# Designing a minibinder against RsfS

The target is ribosomal silencing factor RsfS from Bacteroidales incertae sedis.

Target sequence: MDEKDNSLIKINIILKALKNKKGKKITVLDLTKLENSICEYLIIAQGNIPNQVLALCDSVWNLVYSCLQERPLGAVGMKEAKWIVTDYGTIMLHLFIPEFRVYYDLENLWANANIIEIPDML

Starting minibinder: MTAEEAVREFFRRYLAVRSSSERGRLFVRAAIEVLEEYPDDPPAPALYMVRVMGRNVIAEMRQSGPMPPEQREELEEAFDRAVERARRRRR

Here is the predicted structure of the unmutated complex.
């Protein structure tokens, strides 16, 4: 399986895990057409409160491990859970409470990215 | 300037860095300053992104043209030291 197909499979697993815990405003930034990017894809989502952000993080961690036997290269922010980054190399997941998402505004750092918004689950 | 404001300003500089290797060197020095001055103040994910962006720019500088190996190694070592010091200050 080539690296692009592996990344797309991993994205779909992450999206499923986020939906399972009612993640909101799930956004995928495709950086693959940009030169020398930090990763291939960014996934950004939010939970209303820190406990939900933790639940989202745990859901992703467990499902990616269950399906792919993969652990992140890095994961930080779980103590306060107002912003958690989980780094899967080609894919970087950012989970926020709404206030932190607005303040840091990571989406605007990649003006040339293709942006895919995933519909919220009710 | 607060640590959070310094990180936001650092992120905005990342957009400009692709224009030259000189800006890349200055960007890595700015990353070192953020890591050394604010090792525990910004949220841990913000510092994680500073580290990732800094390493990305160092890798790009290797591709974009010749820099004397000694200068590149010195910058990379300074960056790695700043990362390690920031990690030790977090518990």
């Amino acid at each position: 399986m080539d690296e692009k197909d592996n990344s797309l499979i991993k994205i779909n697993i992450i999206l499923k895990a986020l939906k399972n815990k009612k993640g909101k405003k799930i956004t995928v930034l495709d950086l693959t057409k940009l030169e020398n990017s930090i990763c291939e894809y960014l996934i950004i989502a939010q939970g209303n409160i820190p406990n939900q952000v933790l639940a989202l993080c745990d859901s992703v961690w467990n499902l990616v491990y269950s399906c792919l036997q993969e652990r992140p290269l890095g994961a930080v922010g779980m103590k306060e859970a107002k912003w958690i980054v989980t780094d899967y190399g080609t894919i970087m997941l950012h989970l926020f409470i709404p206030e932190f998402r607005v303040y840091y505004d990571l989406e605007n750092l990649w003006a040339n990215a293709n942006i895919i918004e995933i519909p919220d689950m009710l | 300037m607060t640590a959070e404001e310094a990180v936001r300003e650092f992120f905005r500089r990342y957009l400009a860095v692709r224009s030259s290797s000189e800006r890349g060197r200055l960007f890595v020095r700015a990353a070192i300053e953020v890591l050394e001055e604010y090792p525990d103040d910004p949220p841990a994910p913000a510092l994680y992104m500073v580290r990732v962006m800094g390493r990305n720019v160092i890798a790009e500088m290797r591709q974009s043209g010749p820099m004397p190996p000694e200068q590149r190694e010195e910058l990379e070592e300074a960056f790695d030291r700043a990362v390690e010091r920031a990690r030790r200050r977090r518990r």

All structures and effects on binding here are computed predictions, not measurements.

## Trial 1

Problem: Should the binder mutations Leu15 to Glu, Ala46 to Pro and Met49 to Lys go into affinity maturation?

Solution: No; predicted binding collapses, and no reliable complex emerges. Originally, Leu15 rests on target Leu109, Ala46 on target Trp83, and Met49 on target Met92 and His94. Burying charges and putting proline in a helix are both plausible causes, but their effects cannot be separated.

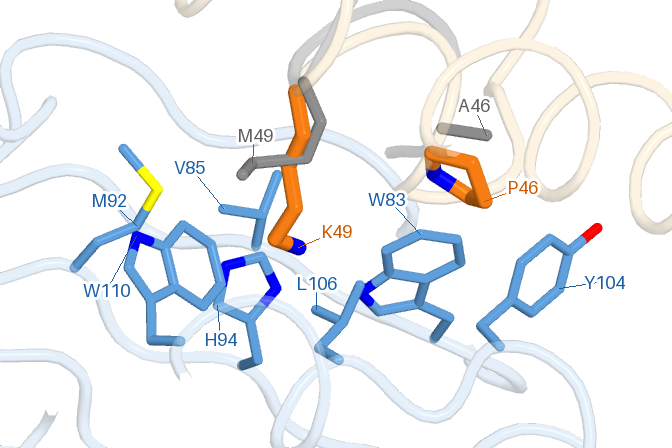
Met49 to Lys and Ala46 to Pro overlaid on the earlier pose near target Trp83, Met92 and His94, with old side chains gray, new ones orange and target residues blue. These views use one predicted model apiece and draw its polar contacts as dashes; the discussion ignores those that don't recur across predictions.

## Trial 2

Problem: Does a binder with Val7 to Arg, Pro45 to Leu and Glu60 to Arg at least match the working design, still the starting sequence?

Solution: No, it is predicted to fall far short, with no dependable placement. Pro45 nestles against target Val76, Gly77, Trp83, Ile84 and Val85, where leucine may be too bulky. Glu60's hydrogen bond to target Asn36 is also at risk, while Val7 only grazes target Tyr104.

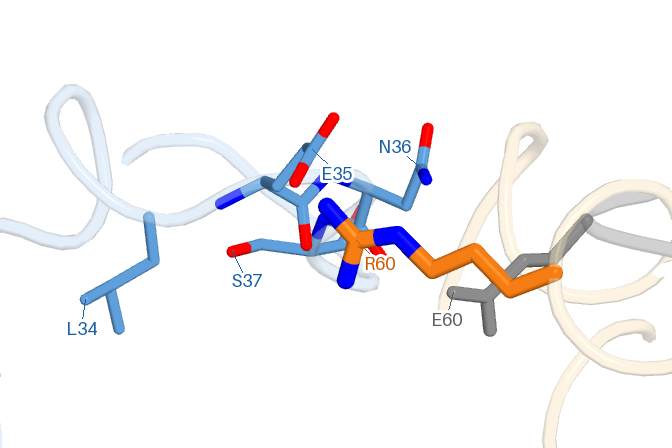
Glu60 to Arg overlaid on the earlier pose near target Glu35, Asn36 and Ser37.

## Trial 3

Problem: How would Phe11 to Ala, Met49 to Ala and Gln63 to Met change the binder's interaction with the target?

Solution: They are predicted to weaken it greatly, leaving the pose uncertain. Phe11 lies against target Trp83, Leu106 and Leu109, and Met49 against target Met92 and His94, so the alanines probably hollow out a hydrophobic core. Gln63 scarcely reaches target Asn36.

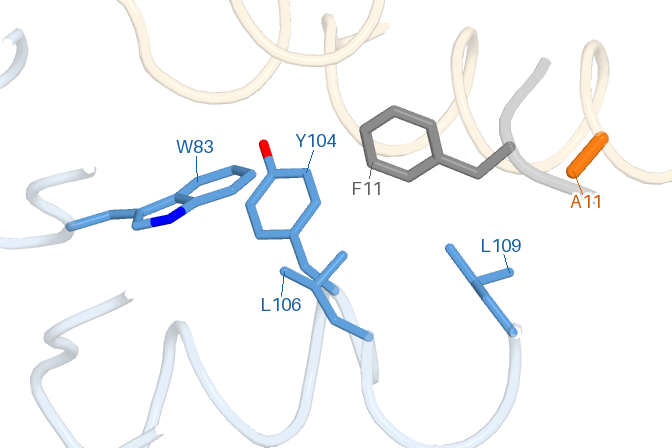
Phe11 to Ala overlaid on the earlier pose near target Trp83, Leu106 and Leu109.

## Trial 4

Problem: Suppose we change binder Val57 to Ala. What happens to binding?

Solution: Predicted binding stays put, and the working design keeps valine. Neither residue contacts the target steadily. Binder Met53 loses its contact with target Trp110, at no evident cost.

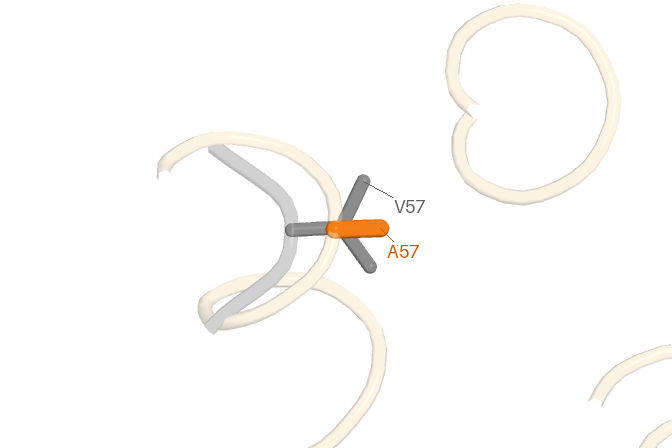
Val57 to Ala, with no target residue close enough to draw.

## Trial 5

Problem: What effect do Pro43 to Ile, Pro45 to Phe and Asn56 to Met have on the binder's affinity?

Solution: Computed affinity drops sharply, and no trustworthy pose remains. Pro43 sits against target Trp83 and Tyr104, and Pro45 fits closely against the target's sheet, so larger residues may push the surfaces apart. Methionine also cannot reproduce Asn56's hydrogen bonds to the backbone of target Asn36 and Ser37.

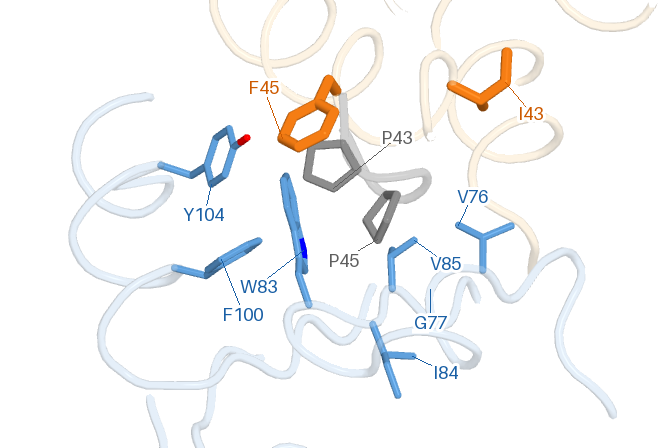
Pro45 to Phe and Pro43 to Ile overlaid on the earlier pose near target Val76, Trp83 and Tyr104.

## Trial 6

Problem: After Asn56 to Asp, does the binder attach better than before?

Solution: No, it is expected to attach about as before, and the mutation is not kept. Aspartate loses the backbone hydrogen bonds to target Asn36 and Ser37 but still leans on target Ile38, suggesting those bonds contribute little.

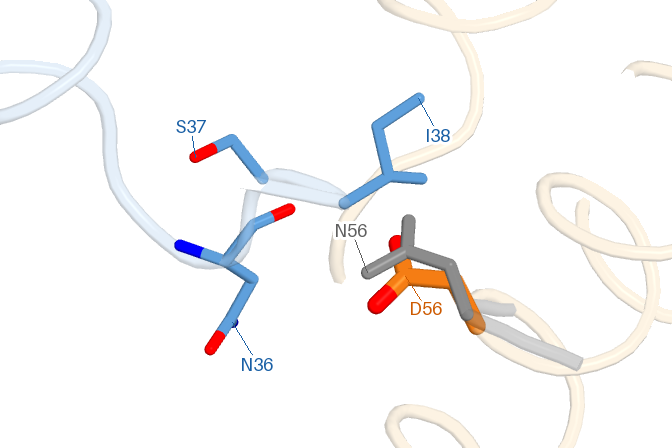
Asn56 to Asp beside target Asn36, Ser37 and Ile38.

## Trial 7

Problem: Should binder Arg8 to Glu go into affinity maturation?

Solution: No; it severely undermines predicted binding, and the binder finds no convincing placement. Arg8 lies along target Tyr103 and Tyr104 and hydrogen-bonds to the former's backbone. A shorter, negatively charged side chain probably suits these electron-rich rings poorly.

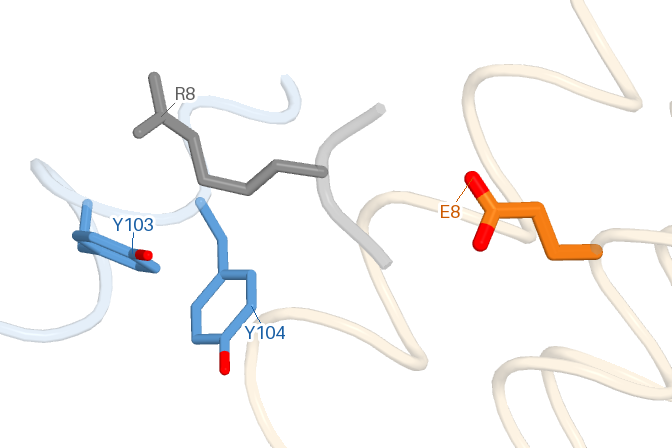
Arg8 to Glu overlaid on the earlier pose beside target Tyr103 and Tyr104.

## Trial 8

Problem: Is a binder with Leu15 to Ile, Pro42 to Leu and Asn56 to His at least as good as the working design?

Solution: Yes, it surpasses it in predicted binding and becomes the working design. Ile15 reaches target Trp110 as well as Leu109. His56 spreads across target Asn36, Ser37 and Ile38, keeping the backbone hydrogen bond to Ser37, while Leu42 makes no lasting contact.

Elsewhere, binder Val7 replaces Pro43 against target Tyr104, and binder Val52 leaves target Met92. Broader packing on the target's loops may explain the gain, though no single mutation can claim it.

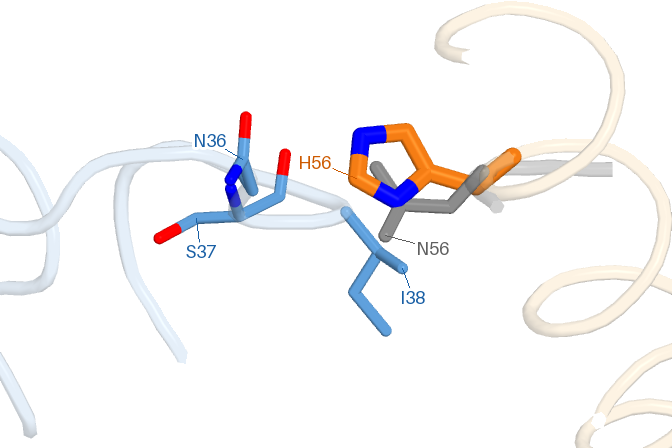
Asn56 to His beside target Asn36, Ser37 and Ile38.

## Trial 9

Problem: How would Ile15 to Tyr, Tyr48 to His and Val52 to Leu in the binder change the interaction?

Solution: They are predicted to weaken it. His48 keeps target Val76 and Val85 but loses Gly74 and Asp87, including the hydrogen bond to that aspartate, perhaps because histidine lacks tyrosine's reach. Tyr15 gives up target Trp110, and Leu52 trades target Ile38 for Met92, so either may share the blame.

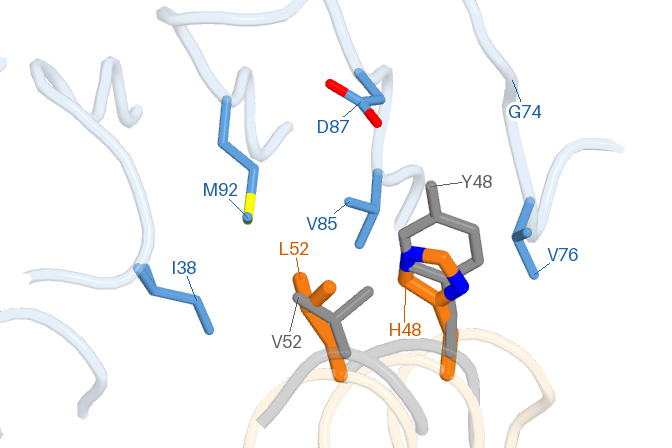
Tyr48 to His and Val52 to Leu near target Ile38, Val85, Asp87 and Met92.

## Trial 10

Problem: If we change binder Ala16 to Arg, what happens to binding?

Solution: Predicted binding increases, and Arg16 joins the working design. Neither side chain touches the target consistently, although binder Pro43 regains target Tyr104 as binder Val7 leaves it. The contacts do not clearly explain the gain.

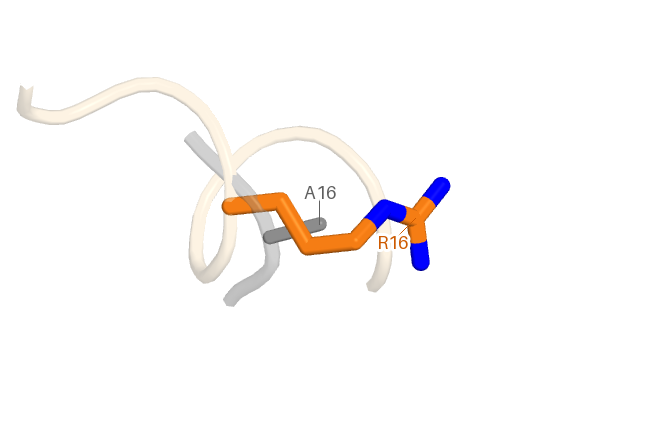
Ala16 to Arg, with no target residue near enough to show.

## Trial 11

Problem: What does binder Ser19 to Gln do to affinity?

Solution: Computed affinity decreases. This loop position has no steady target contact with either residue. Binder Pro43 slips off target Trp83 and Tyr104 while binder Glu4 and Val7 settle on that tyrosine, so the cost may come indirectly, from a shift in seating.

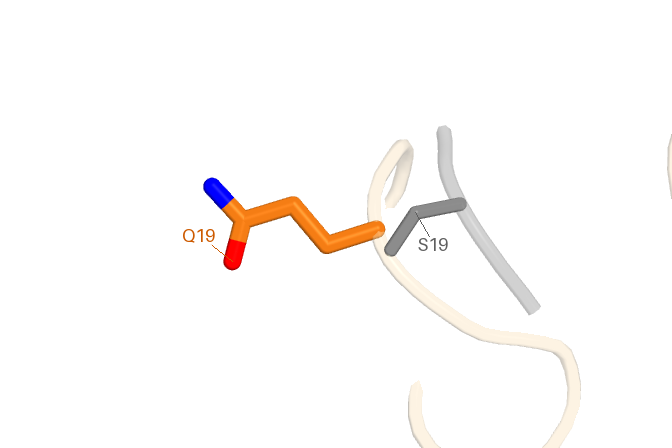
Ser19 to Gln, with no target residue within drawing range.

## Trial 12

Problem: Can you say whether the binder attaches better after Arg18 to Ser?

Solution: Modelled binding is about the same, and Arg18 stays. Arginine touches target Asn36 and hydrogen-bonds to its backbone, whereas serine does neither. As in trial 6, a polar contact with this target loop appears dispensable.

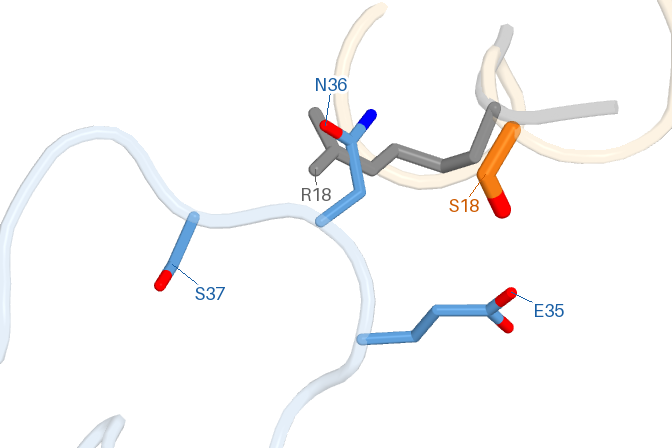
Arg18 to Ser near target Glu35, Asn36 and Ser37.

## Trial 13

Problem: Should the binder take Arg8 to Ile, Phe11 to Trp and Pro45 to His forward?

Solution: No; predicted binding suffers badly, with no credible pose. The mutations disturb Arg8 on target Tyr103 and Tyr104, Phe11 on target Trp83, Leu106 and Leu109, and Pro45 on the target's sheet. Crowding is plausible, since leucine, phenylalanine and histidine at binder position 45 all accompany large losses, though none is tested alone.

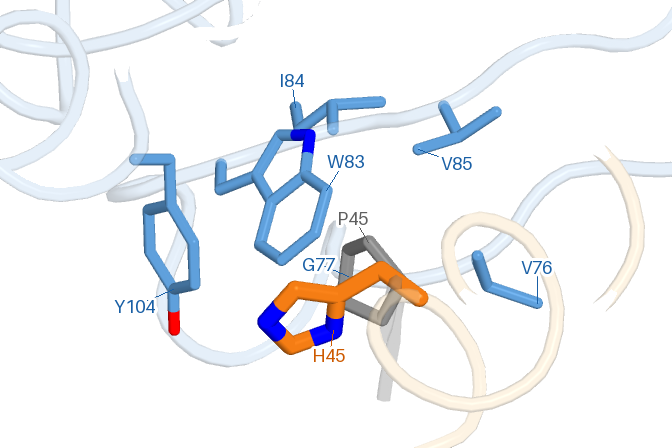
Pro45 to His near target Val76, Gly77, Trp83 and Val85.

## Trial 14

Problem: Does a binder with Glu4 to Asp, Arg12 to Phe and Tyr14 to Met measure up to the working design?

Solution: No, its predicted binding falls short. Tyr14 packs against target Ile38, which Met14 merely brushes, and binder Ala44 loses target Val76. Asp4 keeps target Tyr103 and adds a hydrogen bond to Tyr104, while position 12 only skims target Leu109 either way. The lost packing may outweigh the new bond.

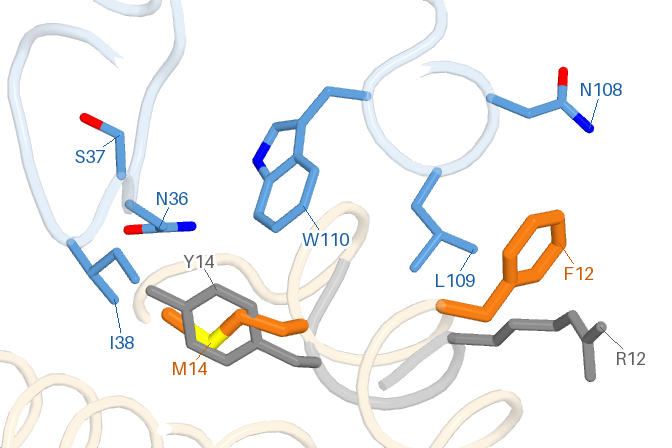
Tyr14 to Met and Arg12 to Phe near target Ile38, Leu109 and Trp110.

## Trial 15

Problem: How would Tyr48 to His, Val52 to Leu and His56 to Met alter the binder's hold?

Solution: They are expected to weaken it greatly. His48 again lacks the hydrogen bond to target Asp87, and Leu52 leaves target Ile38 while hardly reaching Met92. Met56 covers the same loop residues as histidine. Binder Tyr14 and Ile15 also lose target Ile38 and Trp110, respectively. With trial 9, this casts suspicion on the His48 and Leu52 pair without isolating either.

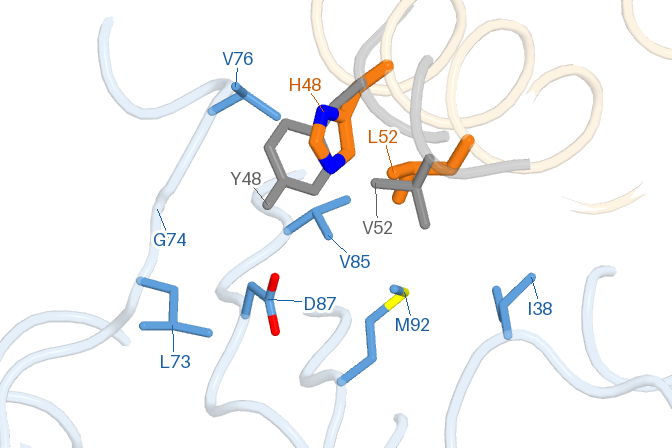
Tyr48 to His and Val52 to Leu near target Ile38, Val76, Asp87 and Met92.

## Trial 16

Problem: Suppose the binder receives Arg8 to Met, Arg29 to Gln and Gln63 to Arg. What happens to binding?

Solution: Predicted binding increases, and all three enter the working design. Met8 stays against target Tyr104 but gives up both the packing and the hydrogen bond with Tyr103. Binder positions 29 and 63 make no steady contact, so the contacts leave the gain unexplained. Arg8 is evidently replaceable here, which suggests that glutamate's trouble in trial 7 goes beyond a missing hydrogen bond.

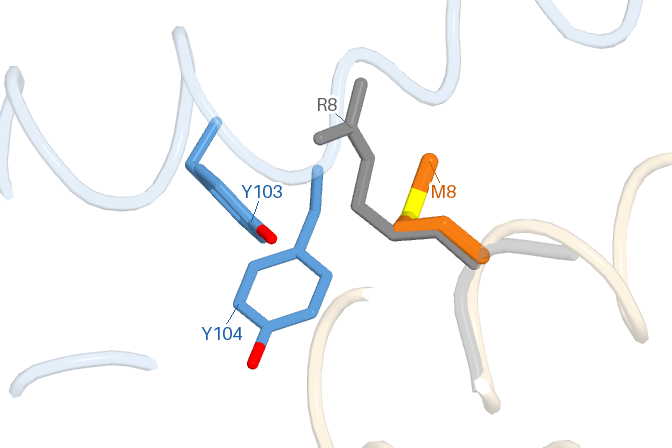
Arg8 to Met beside target Tyr103 and Tyr104.

## Trial 17

Problem: How do Ser21 to Pro, Met53 to Ala and Met61 to Leu affect the binder's affinity?

Solution: Computed affinity falls steeply. Met53 rests on target Trp110, whereas Ala53 only grazes target Ile38. Binder Tyr14 also loses that tryptophan and its hydrogen bond to the backbone of target Ile38. Removing methionine's bulk may loosen this cluster, though the other two mutations, neither in steady contact, could alter the binder's shape.

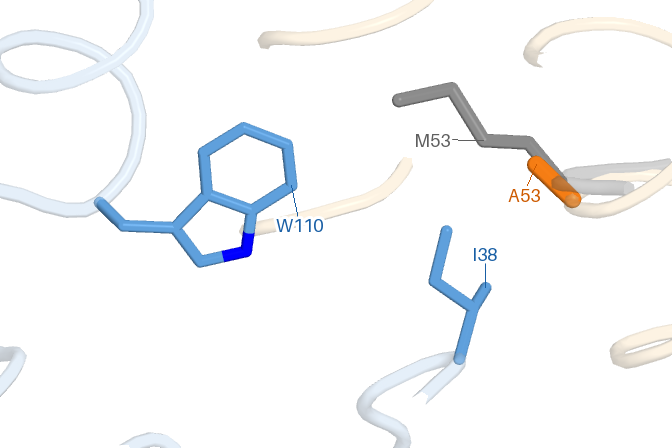
Met53 to Ala near target Ile38 and Trp110.

## Trial 18

Problem: With Ser19 to Gln, Val52 to Lys and Glu60 to Val, does the binder attach better?

Solution: No, it is predicted to attach less well. Lys52 keeps target Ile38 and forms a salt bridge with target Asp87, and Val60 gains target Asn36, but binder Met49 loses target Ile38. Partly burying lysine may cost more than the bridge returns, although Gln19, unfavorable alone in trial 11, could also account for the loss.

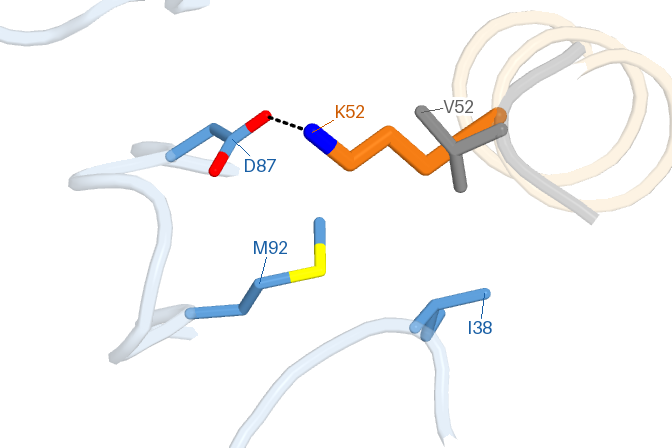
Val52 to Lys near target Ile38, Asp87 and Met92.

## Trial 19

Problem: Does a binder with Ile15 to Leu, Pro39 to Gly and Arg63 to Glu clear the bar set by the working design?

Solution: No, its predicted binding falls far below it. Leu15 retains target Leu109 and Trp110, and neither other position contacts the target steadily. However, binder Pro43 loses target Trp83 and Tyr104, and binder Tyr14 loses target Trp110. Glycine may slacken the loop leading to Pro43, but the cause remains unresolved.

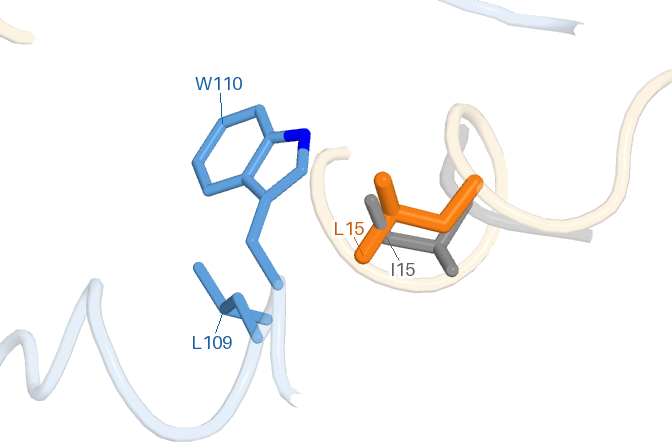
Ile15 to Leu beside target Leu109 and Trp110.

## What this target wants from a binder

The best design overall comes from trial 16, with far better predicted binding than the start. It carries Arg8 to Met, Leu15 to Ile, Ala16 to Arg, Arg29 to Gln, Pro42 to Leu, Asn56 to His and Gln63 to Arg.

Final sequence: MTAEEAVMEFFRRYIRVRSSSERGRLFVQAAIEVLEEYPDDLPAPALYMVRVMGRHVIAEMRRSGPMPPEQREELEEAFDRAVERARRRRR

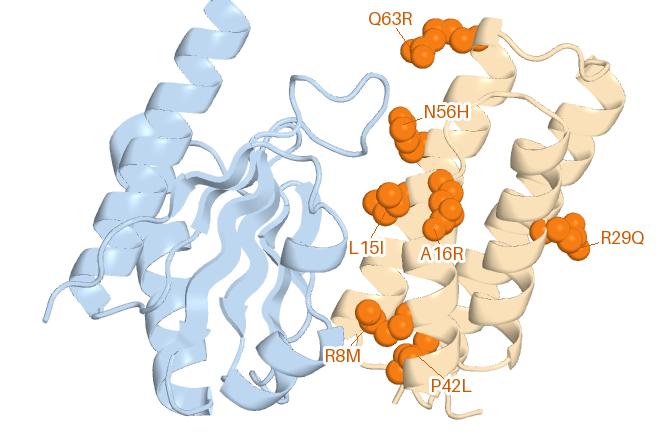
The final complex, with the target pale blue, the binder pale orange and side chains that differ from the start as orange spheres.

The predictions favor a close, mostly hydrophobic fit against the target's sheet. Compact binder residues Pro43, Ala44, Pro45 and Ala46 cover the patch around target Val76 and Trp83. Binder Tyr48 supplies a ring for packing and a hydrogen bond to target Asp87, while binder Met49 extends a flexible, nonpolar chain to target Ile38, Met92 and His94.

Around target Ile38, Leu109 and Trp110, they favor aromatic or nonpolar binder residues: Phe11, Tyr14, Ile15, Val52 and Met53. Binder His56 lies along the loop bearing target Asn36, where individual hydrogen bonds seem to matter little. Against target Tyr104, binder position 8 accepts a long side chain, arginine or methionine.

They argue against glutamate at binder position 8 and, less certainly because the mutations come in groups, against enlarging Pro45, shortening Tyr48, or shrinking or charging the hydrophobic core. They also favor binder Arg16 and Ser19, a reminder that residues without steady target contacts can still affect predicted binding.